# Side chains at a minibinder's interface with an E. coli regulator

The starting design is an 81-residue minibinder that rests its strands and second helix against the surface composition regulator of Escherichia coli O157:H7. All structures and binding outcomes here are computed, with nothing measured at the bench.

Target: MDHSLNSLNNFDFLARSFARMHAEGRPVDILAVTGNMDEEHRTWFCARYAWYCQQMMQTRELELEH

Starting binder: SSPRVRRLLRRLAGMVGFVRLWLIVRDHSEEETTTFFIRTEPRRALELVEWLLAEAEEAPPDDPVILSFRVEPASAAALRQ

The two are predicted to dock like this:
Amino acid sequence: MDHSLNSLNNFDFLARSFARMHAEGRPVDILAVTGNMDEEHRTWFCARYAWYCQQMMQTRELELEH
Amino acid sequence: SSPRVRRLLRRLAGMVGFVRLWLIVRDHSEEETTTFFIRTEPRRALELVEWLLAEAEEAPPDDPVILSFRVEPASAAALRQ
């Protein structure tokens, strides 16, 4: 049966939102958010979250220079 | 619905230690709905609601994200134990 991977946009929105929250120094409990995700979605979400955190750290440095 | 949820969370912050917050995320362009839930403190839940609503407002206009929230007190049930 197809997993509902077509809804990854919703997971992406959440990963980006929490990564920005983390980048601004606010606590993020990723385990609390992923509690109802199956293994495949949780793995994808956590990787996406980490990727956004890295990107936003770089972008924040550029924005602070202005 | 979001103003009602936020008002409820402010009230619960002095009454219970934890809530169950459901995040219902709808991607309008794909007509998909995904539900996430979080067990956390009411003030933390309020912070998350406010943060996520602001993030949804900044979503690209050609791919809007619509958020809904539901909240239940969790520790109120535990206190009745």
């Amino acid at each position: 049966m197809d997993h509902s991977l077509n809804s990854l946009n919703n997971f992406d929105f959440l990963a980006r939102s929490f990564a920005r929250m983390h980048a601004e120094g606010r606590p993020v409990d990723i385990l609390a958010v992923t509690g109802n995700m199956d293994e495949e979605h949780r793995t994808w979400f956590c990787a996406r979250y980490a990727w956004y955190c890295q990107q936003m750290m770089q972008t924040r440095e550029l924005e602070l220079e202005h | 619905s979001s103003p009602r949820v936020r008002r409820l969370l402010r009230r619960l912050a002095g009454m219970v230690g934890f809530v169950r917050l459901w995040l219902i995320v709808r991607d309008h362009s794909e007509e998909e709905t995904t539900t996430f839930f979080i067990r956390t403190e009411p003030r933390r839940a309020l912070e998350l609601v406010e943060w996520l609503l602001a993030e949804a407002e900044e979503a690209p206009p050609d791919d809007p994200v619509i958020l809904s929230f539901r909240v239940e007190p969790a520790s109120a049930a535990a206190l009745r134990q």

The binder's first two strands gather around target Asn9 and Asn10, while its second helix runs past target Phe13, Ser17, Arg20 and Met21. Each step modifies the parent sequence, meaning the best design so far, and changes carry forward only where stated.

## The second helix and first strand

Changing Asp27 to Phe and Trp51 to Gln is likely a setback. Trp51 hydrogen-bonds to the target's Ser17 backbone and lies against its Arg20, Met21, Glu24 and Arg26, whereas Gln keeps only Met21. Phe27 trades hydrogen bonds to target Asn9 and Asn10 for packing, so either change could be responsible.

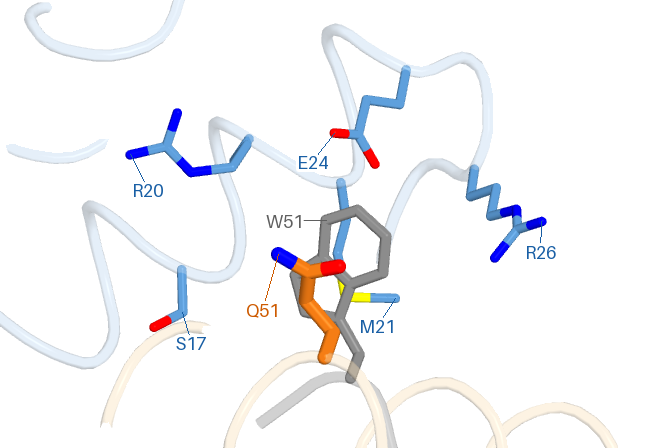
Trp51 to Gln beside target Ser17, Arg20, Met21, Glu24 and Arg26, with the old side chain gray, the new one orange and target residues blue. Throughout, dashed lines are the polar contacts of just the one model drawn; some don't hold up in repeat predictions, and the text doesn't count them.

Combining Ser29 to Asp, Trp51 to Glu and Val65 to Ile leaves a weaker predicted binder. Glu51 forms a salt bridge with target Arg26, but loses most of the ring's packing and approaches target Glu24, which may repel it. Position 29 still has no steady partner, and position 65 stays on target Phe13.

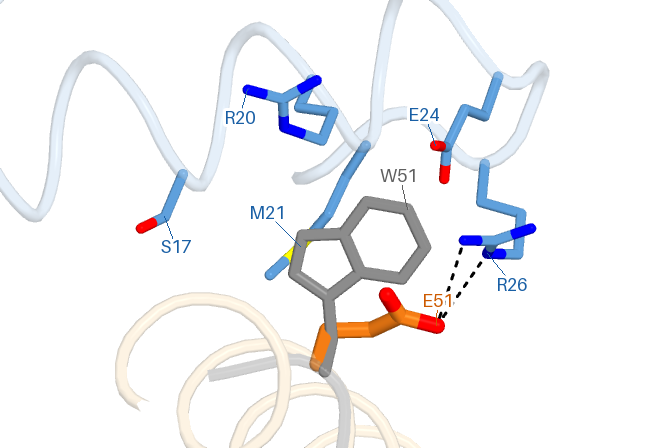
Trp51 to Glu, with target Met21, Glu24 and Arg26.

Asp27 to Met with Glu55 to Gln, applied to this binder, yields tighter predicted binding, and both enter the parent sequence. Met27 keeps the backbone hydrogen bond to target Asn10 and leans on target Asn9 and Phe13. Gln55 replaces a salt bridge to target Arg20 with a hydrogen bond. Covering the Phe13 ring may help, though neither change is tested alone.

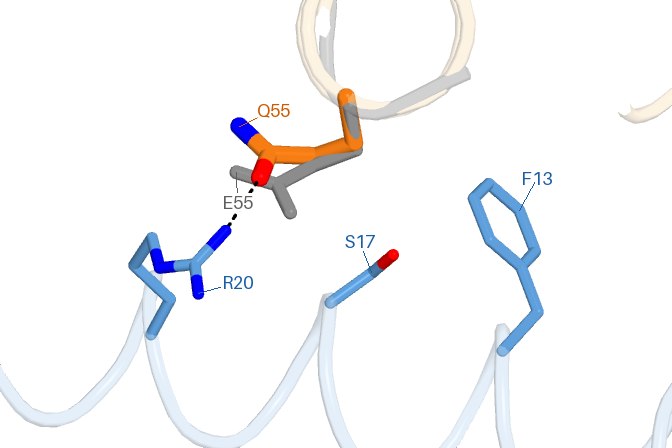
Glu55 to Gln, with target Phe13, Ser17 and Arg20.

Predicted affinity for the variant with Glu30 to Gly and Trp51 to Phe goes down sharply. Glycine gives up all of Glu30's contacts along target Ser7 to Asn10 and may loosen the binder's loop. Phe51 retains tryptophan's packing partners but has no ring NH to offer the target's Ser17 backbone.

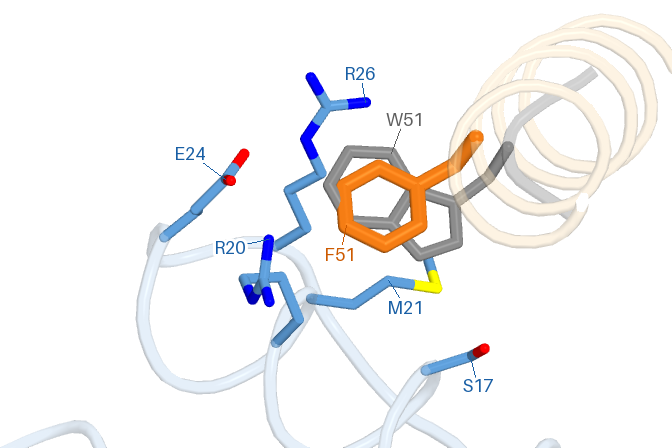
Trp51 to Phe, with target Ser17, Arg20 and Met21.

Met27 to Gln is likely a wash. Contact with target Phe13 disappears, while packing against target Asn9 and the backbone bond to Asn10 survive. That suggests reaching Phe13 from here is dispensable.

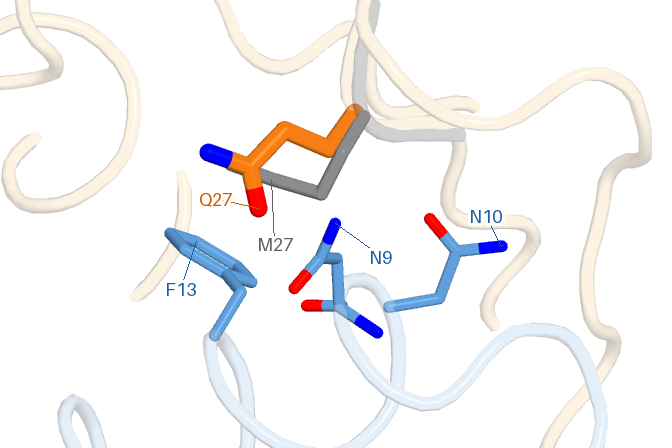
Met27 to Gln, with target Asn9, Asn10 and Phe13.

Changing binder Arg26 to His, Glu30 to Leu and Trp51 to Leu leaves a much weaker predicted binder. The complex cannot be placed reliably, so there are no new contacts to interpret. Leucine would, however, lack the side-chain hydrogen bonding of both Glu30 and Trp51.

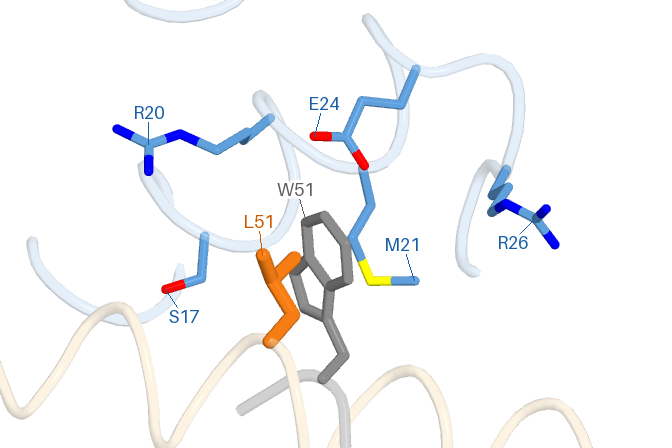
Trp51 to Leu, with target Ser17, Met21 and Arg26.

## The strands around target Asn10 and Leu14

Binder Arg26 to Met, Thr34 to Phe and Phe36 to Tyr, applied together, yield a looser modelled binder. Phe34 loses threonine's hydrogen bond to target Asn10, and binder Val25 also lets go of that residue. Tyr36 gains bonds to the target backbone but leaves target Met37. The added bulk may crowd this region.

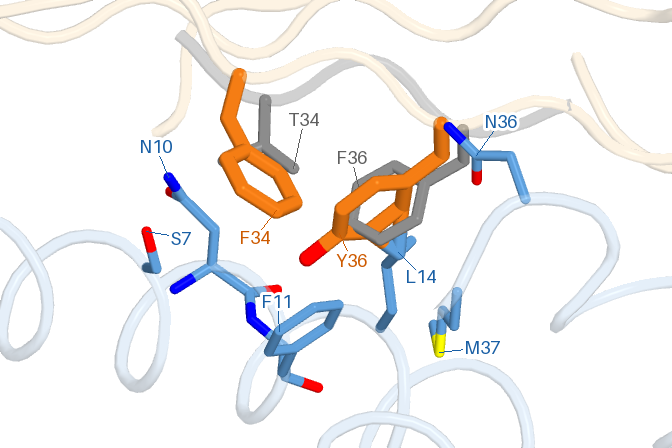
Phe36 to Tyr and Thr34 to Phe, with target Asn10, Phe11, Leu14 and Met37.

With binder Val25 to Lys and Arg26 to Leu, predicted affinity falls steeply. Leu26 takes up a backbone bond to target Asn10, while binder positions 25 and 27 lose theirs. The strand seems to shift, perhaps to keep the charged lysine out of the interface.

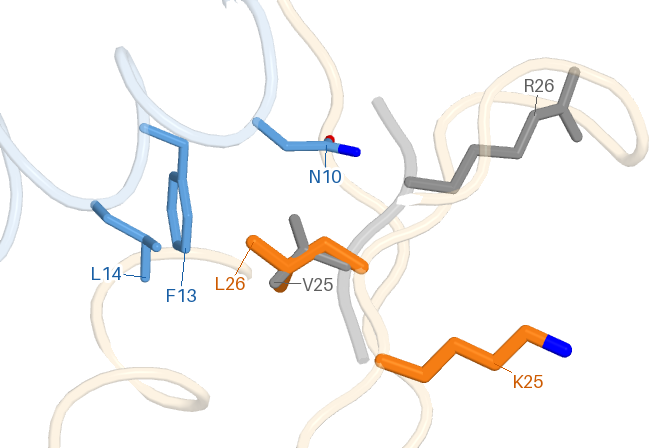
Binder Arg26 to Leu and Val25 to Lys, with target Asn10, Phe13 and Leu14.

Met27 to Arg with Glu30 to Ser is likely a setback. Arg27 still hydrogen-bonds to target Asn9 and Asn10, but the short Ser30 holds none of glutamate's contacts. Every step replacing Glu30 fares worse, which suggests it matters, although it never changes alone.

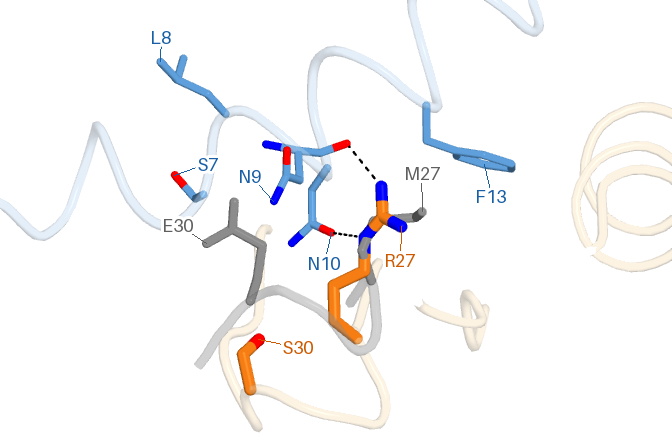
Met27 to Arg and Glu30 to Ser, with target Ser7 through Asn10 and Phe13.

Changing Glu32 to Thr, Phe36 to Ser and Glu47 to His is expected to leave a far weaker binder. Phe36 sits among target Phe11, Leu14 and Met37, a hydrophobic patch that small, polar serine hardly reaches. His47 also loses the salt bridge to target Arg26, while Thr32 keeps its backbone bond. The uncovered patch is a plausible cause.

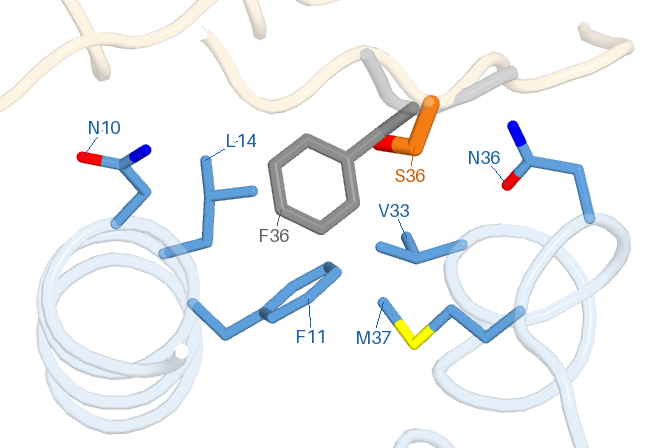
Phe36 to Ser, with target Phe11, Leu14 and Met37.

Phe36 to Val, Phe37 to Val and Ala54 to Arg together yield a slightly tighter predicted binder, which becomes the parent sequence. Val36 still meets target Leu14 and Met37, so a smaller hydrophobic group apparently suffices. Val37 keeps the backbone bond to target Asn36, and Arg54 has no lasting contact. The contacts don't explain the gain.

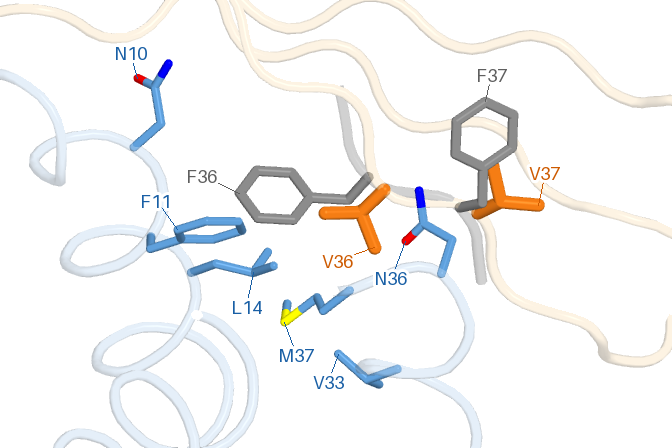
Phe36 to Val and Phe37 to Val, with target Leu14, Asn36 and Met37.

## The helix face against target Phe18 and Met21

Predicted affinity for the Leu48 to Tyr variant goes up slightly, and the change joins the parent sequence. Tyrosine preserves packing with target Phe18 and Met21 and adds a hydrogen bond to the target's Asp29 backbone. That bond may account for the edge, even though binder Glu47 loses its salt bridge.

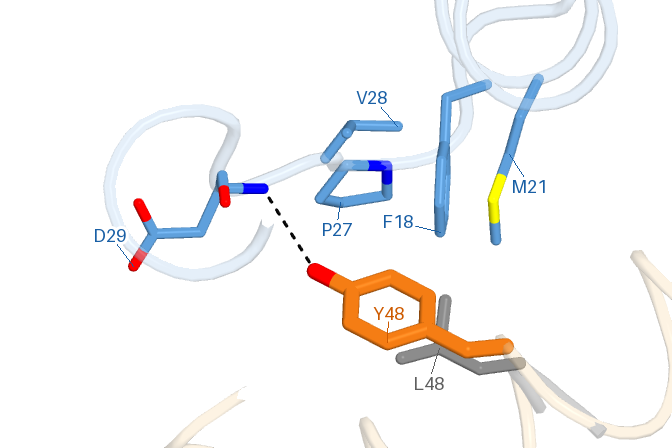
Leu48 to Tyr, with target Phe18, Met21 and Asp29.

The combination of Trp51 to His, Gln55 to Asp and Ala56 to Phe is likely a setback. His51 hydrogen-bonds to target Ser17 and Arg26, and Asp55 pairs with target Arg20. However, position 51 loses target Glu24, and position 55 loses target Phe13, which Phe56 still touches. The new polar bonds may not repay the lost packing.

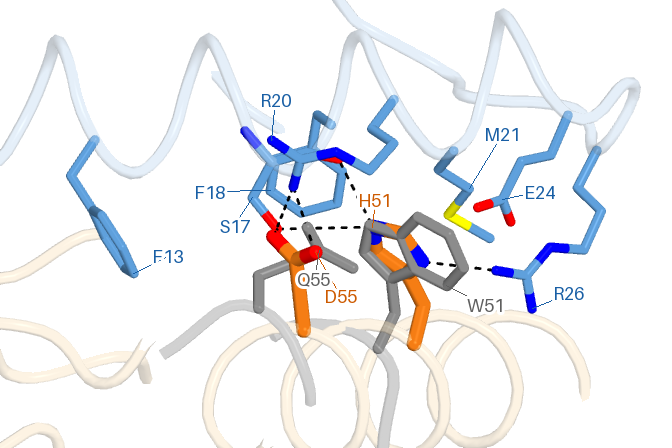
Trp51 to His and Gln55 to Asp, with target Phe13, Ser17, Arg20 and Arg26.

Trp51 to Gln alone leaves a binder predicted to be about as good, so the parent sequence keeps Trp. Gln packs less, but here holds the bond to the target's Ser17 backbone and adds one to target Arg26, which may compensate. It makes neither bond in the first step.

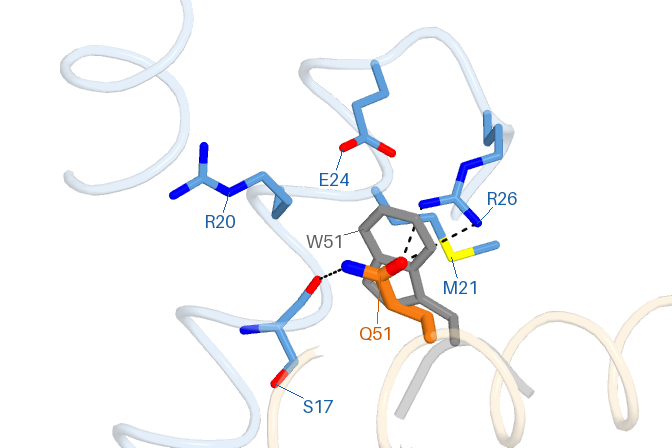
Trp51 to Gln, with target Ser17, Met21 and Arg26.

Tyr48 to Leu with Trp51 to Gln, applied to the same parent sequence, yields looser predicted binding. Leu48 cannot bond to the target's Asp29 backbone, and Gln51 makes no bond to target Arg26. Only position 48 differs from the previous variant, which points to tyrosine's value alongside Gln51.

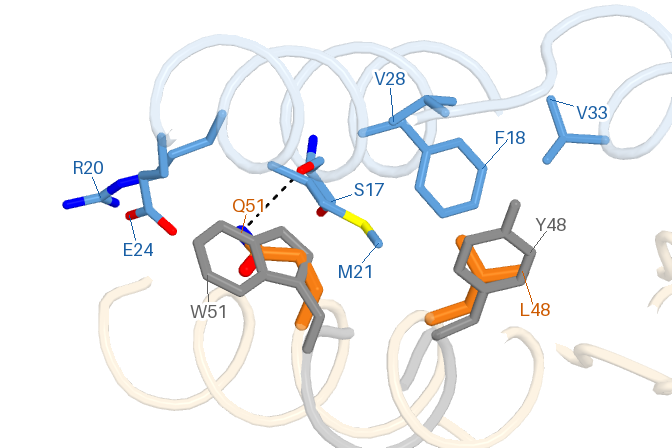
Trp51 to Gln and Tyr48 to Leu, with target Ser17, Phe18, Met21 and Val33.

With Glu32 to Val and Tyr48 to His, predicted affinity stays about the same, and neither change is kept. His48 leaves target Met21 but preserves contact with target Phe18 and the Asp29 backbone bond. Val32 retains only its backbone bond to target Asn10, which may be the main job of that position.

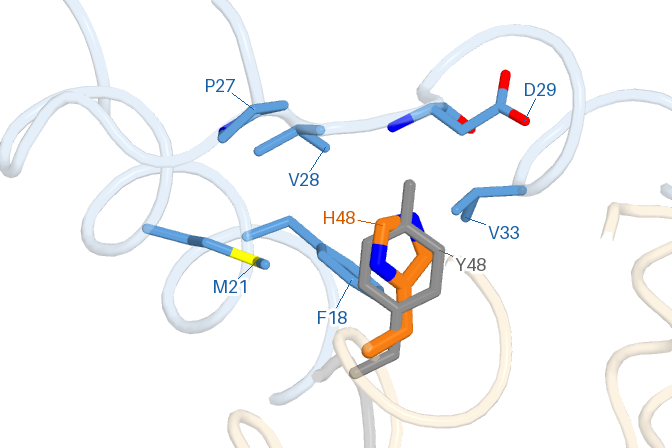
Tyr48 to His, with target Phe18, Met21, Val28 and Asp29.

## The whole interface

The best design carries Asp27 to Met, Phe36 to Val, Phe37 to Val, Leu48 to Tyr, Ala54 to Arg and Glu55 to Gln. Its interface is confidently modelled, and its predicted binding is far better than the starting design's.

Final binder: SSPRVRRLLRRLAGMVGFVRLWLIVRMHSEEETTTVVIRTEPRRALEYVEWLLRQAEEAPPDDPVILSFRVEPASAAALRQ

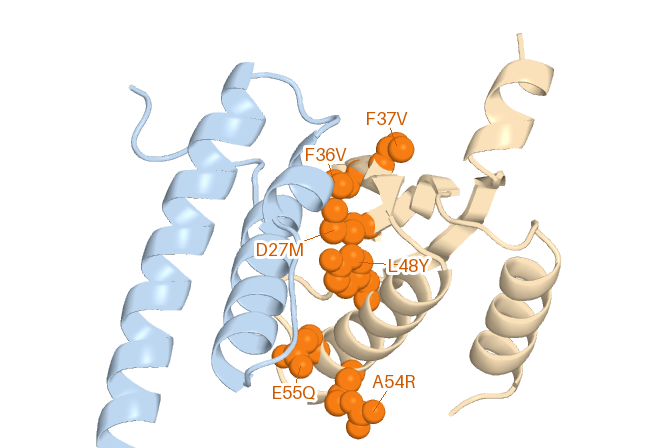
The final complex, with the target pale blue, the binder pale orange and side chains that differ from the start as orange spheres.

On the strands, the predictions favor hydrogen bonds to target Asn10 from binder Thr34 and the backbones of positions 27 and 32, with neutral Met or Gln at 27. They also favor a hydrophobic residue such as Val at binder position 36, against target Leu14 and Met37.

On the helix, they favor a ring at 48, Tyr or possibly His, that touches target Phe18 and bonds to the Asp29 backbone. Binder position 51 does best meeting target Met21 and the Ser17 backbone, through Trp or, alongside Tyr48, Gln. Binder Gln55 suits the surface formed by target Phe13, Ser17 and Arg20.

The changes to avoid are less certain because they come in combinations. In the binder, the predictions lean against Lys at 25, losing Glu30, a bulky ring at 34, Ser at 36, and an acid at 51 next to target Glu24.